Side-chain swaps in a minibinder against a DUF3830 family protein

Our target was a DUF3830 family protein, shown here in whole or in part: MRIIRFTEPGSGLDARCELLDAAAPASCNFLWSLAERNARFDAMHAIWTGPEISVPMPSAALPEGMDQPAIPAENATSYPDTGDIVLAYLAAGSTRGLPPGNFYDIGVFYGPGGRLLMPFGWIQANVCARILPEDLAKAQADCRTIRRNGACTFSIELG

The minibinder began with this sequence: DLLEKIDIYDLFDYSKSYAKITKEISSKNDELFDELQEKLTDVQEKNGSDEDIKKEILKILNKV

Structure prediction before any mutation:
Amino acid sequence: MRIIRFTEPGSGLDARCELLDAAAPASCNFLWSLAERNARFDAMHAIWTGPEISVPMPSAALPEGMDQPAIPAENATSYPDTGDIVLAYLAAGSTRGLPPGNFYDIGVFYGPGGRLLMPFGWIQANVCARILPEDLAKAQADCRTIRRNGACTFSIELG
Amino acid sequence: DLLEKIDIYDLFDYSKSYAKITKEISSKNDELFDELQEKLTDVQEKNGSDEDIKKEILKILNKV
């Protein structure tokens, strides 16, 4: 079982997540590659999709030397649940309004009612990790702090 | 103000504009942010226009 961590200093978020390697192997390998590199991204609380911290990653924002793979649908849903970590993949040129290249988004869903309805339509994302049960309550509180701040800097690390 | 700077289809430079709207509402009234998400969902399910979306955001901002 592989563990990654999301940390955010403004809220104190430090959430360990189990990778769902059997259900979403390509997605999990993508997350693991970010964690191995201690990747950091600007992130924000979603306005559209419910209780989600969104980590948008255009290909240009990925760590140097990291592959930019096409990621197949794996354990995909339009309705993430509390504690789900999802990876959305949008192929280069497939969606209006995206920067050049493949596009990736990590969604941390910290509450019920997640709905992947964007201004350009419904999407699916792969449920590829889950916040550990023992970390969930604190993570929910910290994500509400992120909501009050609007934006944050998200770090992805090995667990 | 914030609404004048919103380009609905500039979603990936959007993070700063939407984050500011989220902060403006949520730092002052969590329940109002929940209301906003409900209203935006309703507009999107009814295939509302960009103008319909901006109107809903403005209504919520005026309540802050």
């Amino acid at each position: 079982m592989r563990i990654i961590r999301f940390t955010e200093p403004g809220s104190g978020l430090d959430a360990r997540c189990e990778l769902l390697d059997a259900a979403a192997p390509a997605s999990c390998n993508f997350l693991w590659s970010l964690a191995e590199r201690n990747a950091r991204f600007d992130a924000m609380h979603a306005i559209w999709t419910g209780p989600e911290i969104s980590v948008p990653m255009p290909s240009a924002a990925l760590p140097e030397g990291m592959d930019q793979p096409a990621i197949p649908a794996e354990n995909a849903t339009s309705y993430p649940d509390t504690g789900d970590i999802v990876l959305a993949y949008l192929a280069a040129g497939s969606t209006r309004g995206l920067p050049p290249g493949n596009f990736y988004d990590i969604g941390v869903f910290y509450g019920p009612g997640g709905r992947l309805l964007m201004p350009f339509g419904w999407i699916q994302a792969n449920v590829c990790a889950r916040i550990l049960p023992e970390d969930l309550a604190k993570a929910q509180a910290d994500c509400r702090t992120i909501r009050r701040n609007g934006a944050c800097t998200f770090s992805i690390e090995l667990g | 103000d914030l609404l004048e700077k919103i380009d609905i289809y500039d979603l990936f430079d959007y993070s700063k504009s939407y984050a500011k709207i989220t902060k403006e509402i949520s730092s002052k009234n969590d329940e109002l942010f929940d209301e906003l998400q409900e209203k935006l969902t309703d507009v999107q399910e009814k295939n509302g226009s960009d103008e319909d979306i901006k109107k809903e955001i403005l209504k919520i901002l005026n309540k802050v």

Every structure and binding effect I describe was predicted by computation rather than measured.

Variant 1. Due to T41->D, the predicted interaction was badly undermined. In the binder's second helix, T41 had only grazed the target's W48, R115 and L117. The aspartate formed a salt bridge with a different target residue, R147, and the pose shifted, separating binder Y18 from target W48. The new charge may have drawn the binder into a poorer fit.

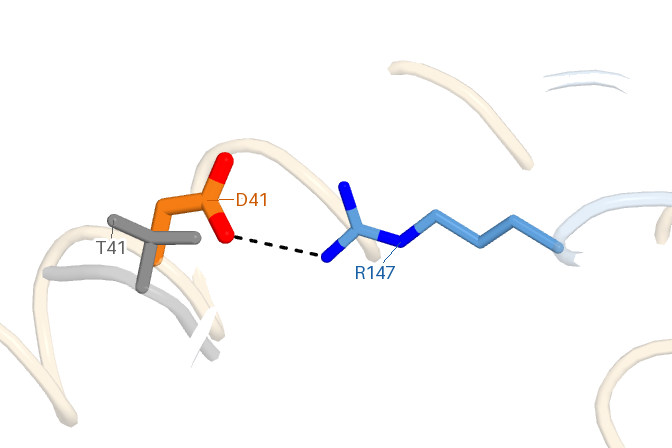
T41->D with target R147, the old binder overlaid on the new pose; the old side chain is gray, the new one orange and target residues blue. In every panel, a dashed line is a polar contact in that particular model; the description keeps to bonds found in a majority of the models.

Variant 2. After I8->F, the binder was predicted to hold the target about as tightly as the running best, still the starting design. I8, in the loop before the first helix, rested against target P119. Phenylalanine kept that contact and also reached target W48, but the extra reach brought no clear benefit, so isoleucine stayed.

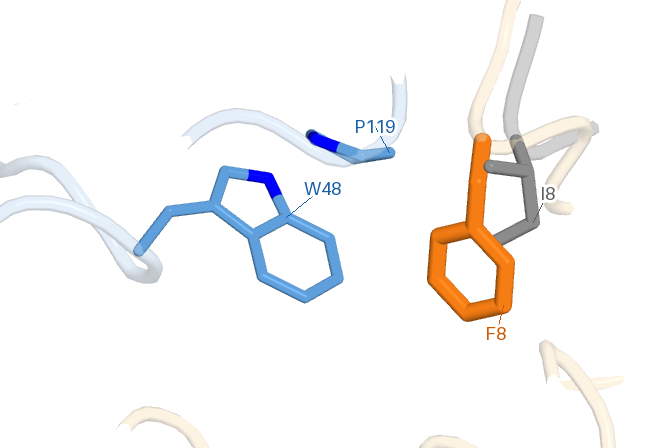
I8->F with target W48 and P119.

Variant 3. Predicted binding under L36->I was severely impaired. L36, in the second helix, had leaned against target I47, and with isoleucine the binder could not be placed reliably. The two residues are isomers, but isoleucine branches closer to the backbone, which may suit this helix or this contact poorly. Without a trustworthy structure, that remained a guess.

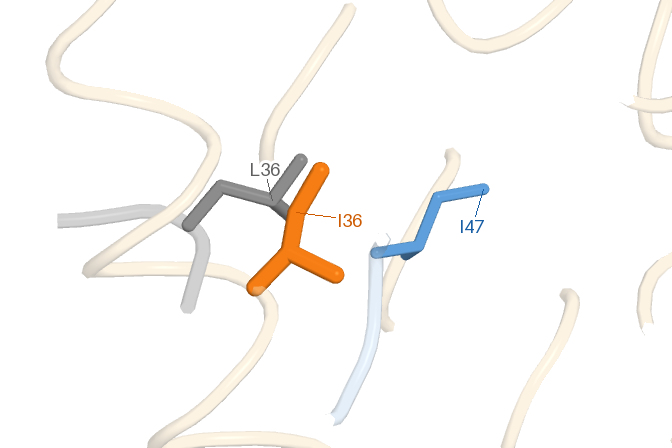
L36->I with target I47.

Variant 4. Due to K23->S, the modelled interaction was undermined. K23, in the first helix, had lain against target N149, whereas serine hydrogen-bonded to the backbone of target R148. Binder K16 gained a salt bridge with target D42, but binder D30 and Q37 lost backbone hydrogen bonds with target R147 and A46, respectively. The losses apparently outweighed the gains.

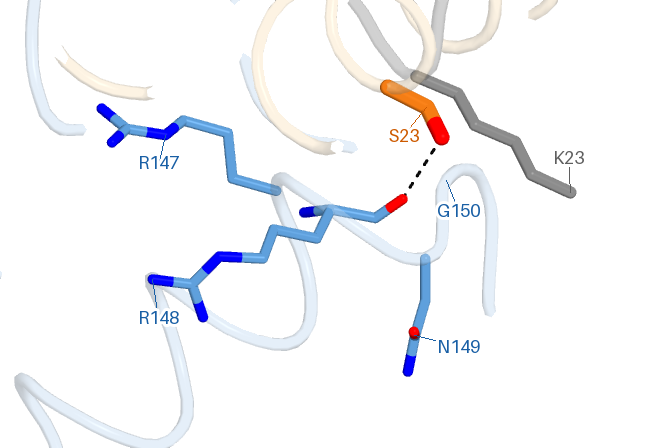
K23->S with target R147, R148, N149 and G150.

Variant 5. After Q37->K, the binder was expected to hold the target far more loosely than the running best. From the second helix, Q37 had nestled against target I47 and G50 and hydrogen-bonded to the backbone of target A46, I47 and G50. Lysine left the binder's position uncertain. An amide can both donate and accept hydrogen bonds, and a longer, charged side chain that only donates probably could not replace it.

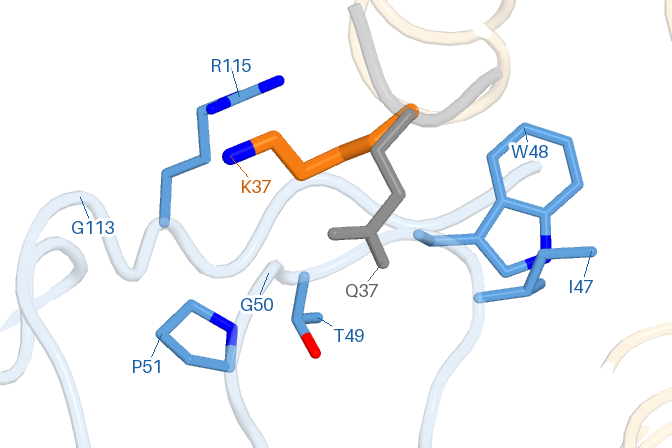
Q37->K with target I47, W48, T49, G50, P51 and R115.

Variant 6. Predicted binding under F12->Y was preserved. The loop residue F12 sat among the target's P56, L98, P99 and F103. Tyrosine occupied much the same nonpolar patch, touching P58 instead of L98. There seemed to be room for a hydroxyl but no reward for it, and phenylalanine stayed.

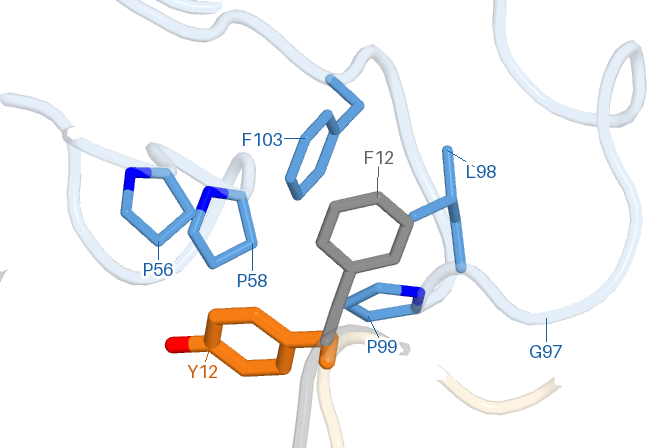
F12->Y with target P56, P58, L98, P99 and F103.

Variant 7. Due to F33->W, the computed interaction was undermined. Both rings, projecting from the second helix, met target H45, I47 and R147. With tryptophan, the binder's first helix gained contacts, but its D30 and D34 lost polar links to target R147, and its Q37 lost the hydrogen bond to target A46. The larger ring may have pushed these neighbours out of place.

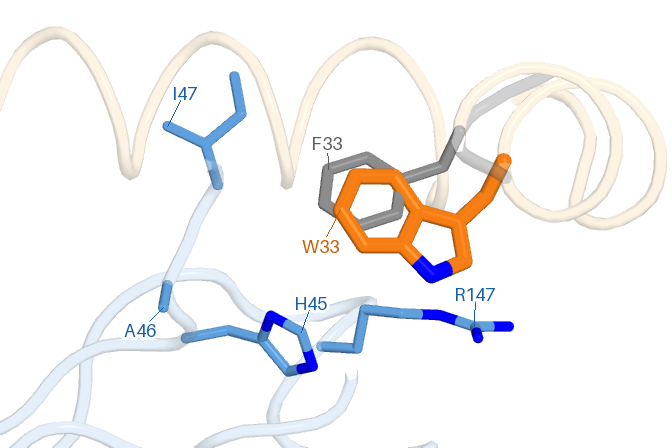
F33->W with target H45, A46, I47 and R147.

Variant 8. After F33->E, the binder was predicted to hold the target far more loosely than the running best. No dependable arrangement of the complex emerged. Glutamate might in principle pair with target R147, but it removed the ring that had covered target H45 and I47. Taken with the tryptophan result, this suggested a need for a nonpolar side chain of about phenylalanine's size.

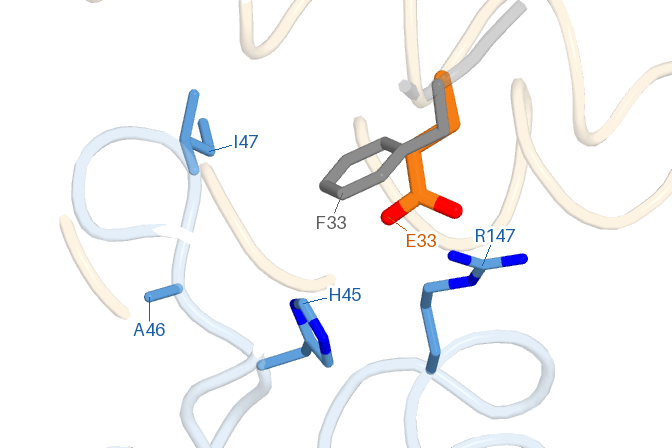
F33->E with target H45, A46, I47 and R147.

Variant 9. Predicted binding under Q44->L was improved. Q44, late in the second helix, had touched target W48 and L117 and hydrogen-bonded to the backbone of target M118. Leucine gave up that bond but made nonpolar contact with all of these and with target P119, while binder S26 gained a hydrogen bond to the backbone of target R147. This greasy patch apparently preferred hydrocarbon to an amide. The variant became the running best.

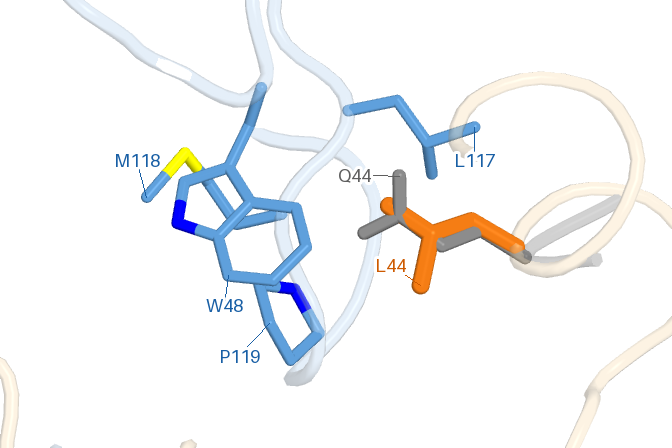
Q44->L with target W48, L117, M118 and P119.

Variant 10. Due to Y18->S, the predicted interaction was badly undermined. From the first helix, Y18 had laid its ring against target I47 and W48, while serine only brushed target H45 and I47. Other contacts rearranged, with binder L11 leaving target F120 and binder F12 leaving target P58 and P99. Serine was probably too small to cover the hydrophobic surface that tyrosine had buried.

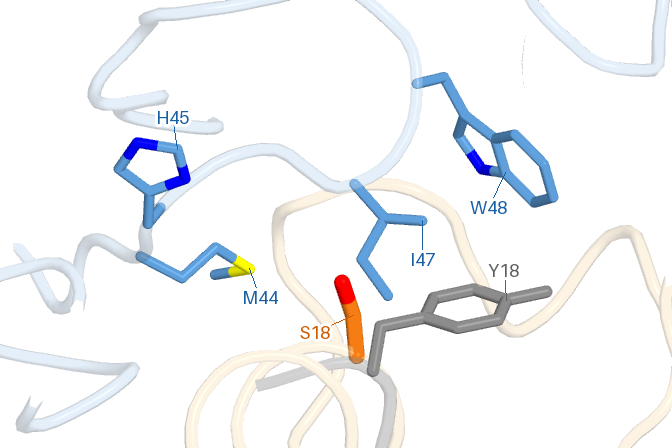
Y18->S with target M44, H45, I47 and W48.

Variant 11. After F12->E, the binder was expected to hold the target far more loosely than the running best. In that design F12 touched target P56, P58, P99 and F103, and glutamate retained only P99. Binder A19 and T22 also lost touch with target G150. Since tyrosine had been tolerated, the likely trouble was exchanging an aromatic ring for a charge in nonpolar surroundings.

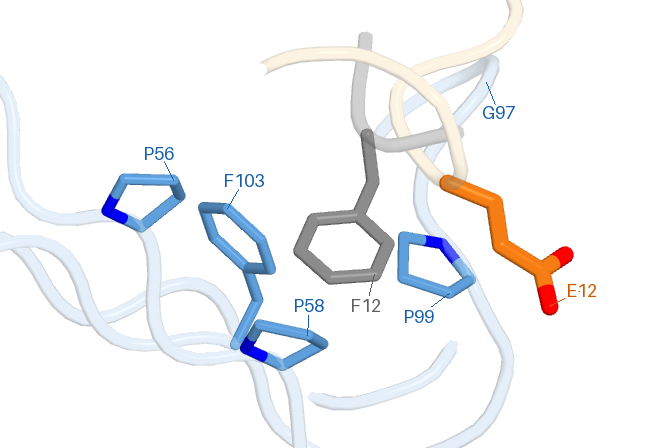
F12->E with target P56, P58, P99 and F103.

Variant 12. Computed binding under L11->F was preserved. In the running best, the loop residue L11 lay against target M118 and F120, and phenylalanine met the same partners. Either hydrophobic side chain seemed adequate, and leucine stayed.

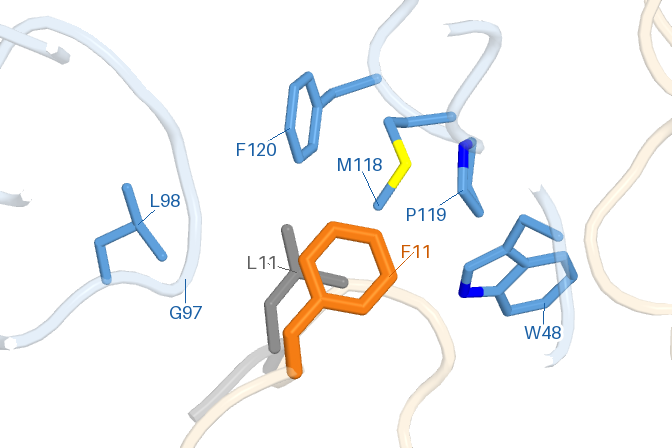
L11->F with target M118, P119 and F120.

Variant 13. Due to Y9->S, the predicted interaction was reinforced. Y9, in the same loop, had rested against target R96 and P119, whereas serine merely skimmed target R96 and G97. Binder I21 gained contact with target I47, while binder S15 and T22 drew back from target M44 and G150. These contacts did not readily explain the gain, though a smaller residue may have let the loop settle. This variant, carrying both Q44->L and Y9->S, became the running best.

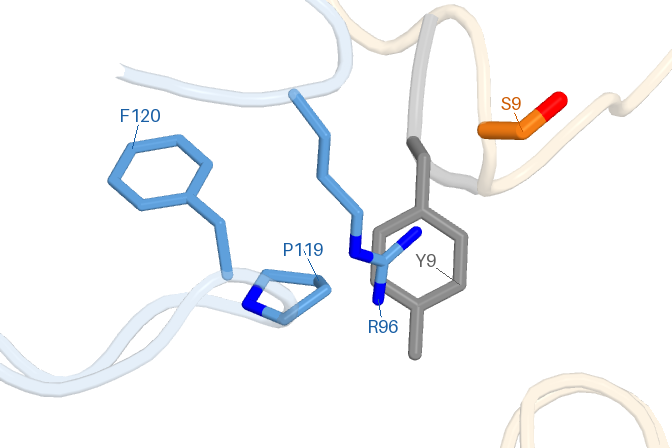
Y9->S with target R96, P119 and F120.

Variant 14. After T22->S, the binder was predicted to hold the target more loosely than the running best. T22, in the first helix, had made only glancing contact with target H45, I47, R147 and G150. Serine hydrogen-bonded to the backbone of target R147, but the binder's loop rearranged, with its I8 and L11 losing target P119 and its L11 also losing target F120. Threonine's methyl group may have helped seat the binder.

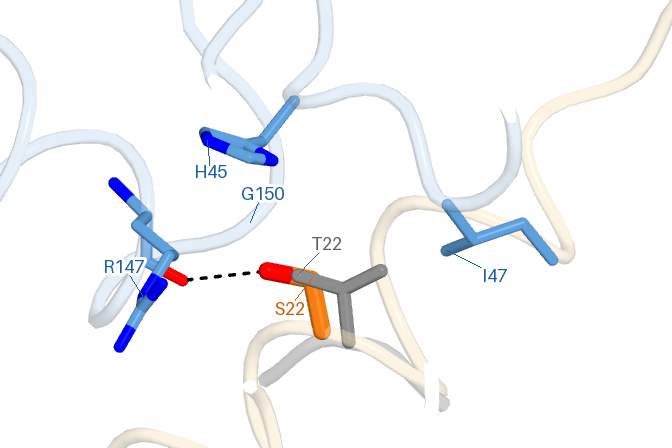
T22->S with target H45, I47, R147 and G150.

Variant 15. Predicted binding under D10->N was preserved. Aspartate and asparagine alike only grazed target G97 from the binder's loop, so the negative charge seemed to matter little there. Aspartate stayed.

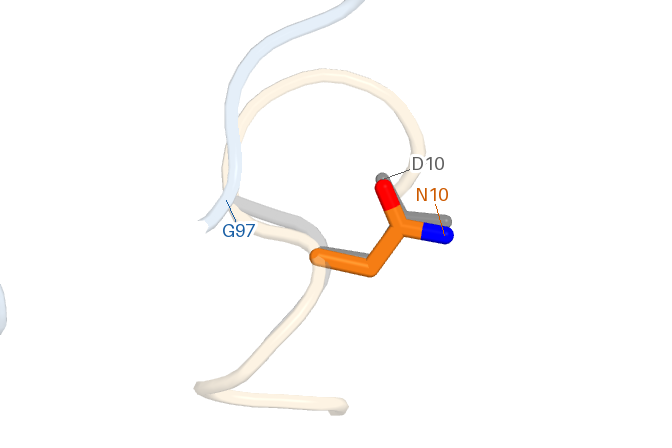
D10->N with target G97.

Variant 16. Due to L11->I, the modelled interaction was no stronger or weaker to any clear degree. By now L11 touched target W48, P119 and F120, and its backbone hydrogen-bonded to that of target G97. Isoleucine lost W48 but kept the rest. This loop position thus accepted the very swap that helical position 36 had not, although leucine again stayed.

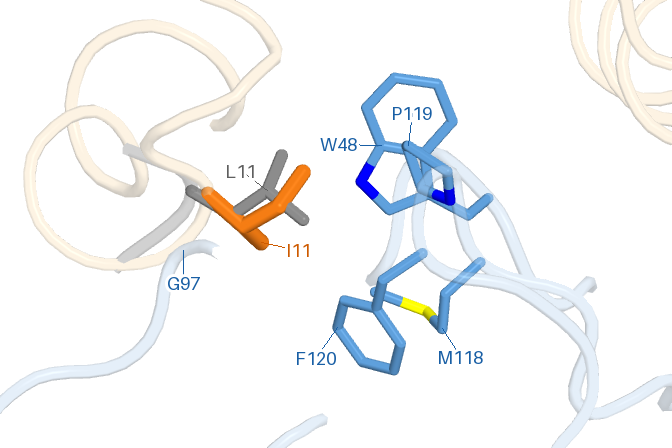
L11->I with target W48, G97, P119 and F120.

Variant 17. After L44->Q, the binder was expected to hold the target more loosely than the running best. L44 had covered target L117, M118 and P119. The original glutamine kept L117 and recovered its hydrogen bond to the M118 backbone, but lost the nonpolar contact with M118 and P119. Leucine's advantage therefore held with serine at binder position 9 as well.

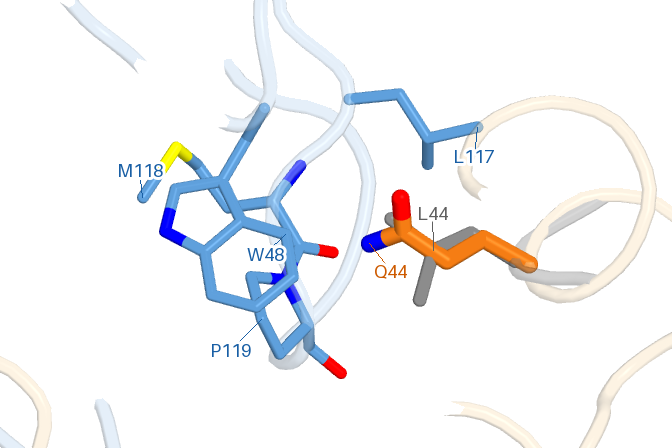
L44->Q with target W48, L117, M118 and P119.

Variant 18. Predicted binding under Y18->W was impaired. Tryptophan met target I47 and W48 just as tyrosine had, so the contacts alone did not explain the decline. With serine faring far worse, the site seemed to need a ring, and tyrosine's size or shape perhaps suited it better.

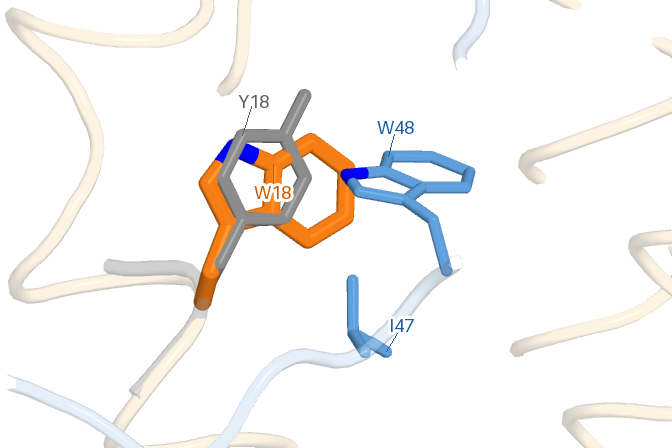
Y18->W with target I47 and W48.

The best design overall was variant 13, carrying Q44->L and Y9->S. Its modelled interface was confident, and it was predicted to bind far better than the starting design.

Its sequence was: DLLEKIDISDLFDYSKSYAKITKEISSKNDELFDELQEKLTDVLEKNGSDEDIKKEILKILNKV

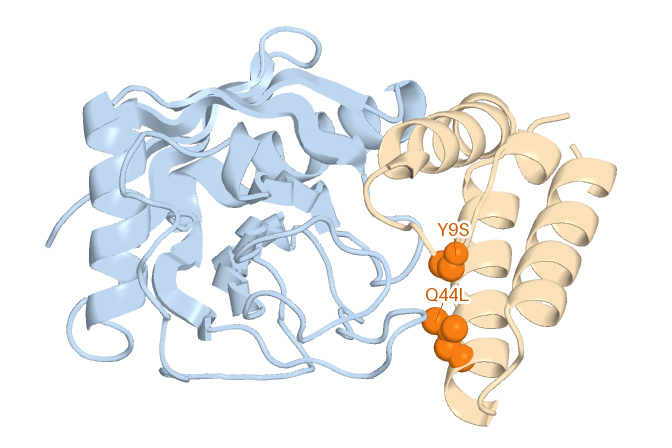
The final complex, with the target pale blue, the binder pale orange and the side chains that differ from the start as orange spheres.

So what did this target want? The predictions favored nonpolar cover for its I47 and W48, supplied by binder Y18, I21, F33, L36, L40 and I53. Where tested, the fit was particular: tyrosine at 18, phenylalanine at 33 and leucine at 36. They also favored leucine at binder position 44, against target L117, M118 and P119. The binder's loop was more forgiving, accepting isoleucine or phenylalanine at 8, any of the hydrophobic residues tried at 11, and phenylalanine or tyrosine at 12 for the target's proline-rich patch. Serine did better than tyrosine at 9.

Among the polar contacts, the predictions favored glutamine at binder position 37, bonded to the target backbone at A46, I47 and G50. Binder D30 formed salt bridges with target R147 and R148, D34 with target R147, and K16 with target D42, though none was swapped. The binder's T22, K23 and T41 were each preferred to the one alternative tried.

The predictions argued against acids at binder positions 12, 33 and 41, lysine at 37, isoleucine at 36, tryptophan at 18 or 33, and serine at 18, 22 or 23. A new hydrogen bond or salt bridge was no guarantee of better predicted binding when contacts were lost elsewhere.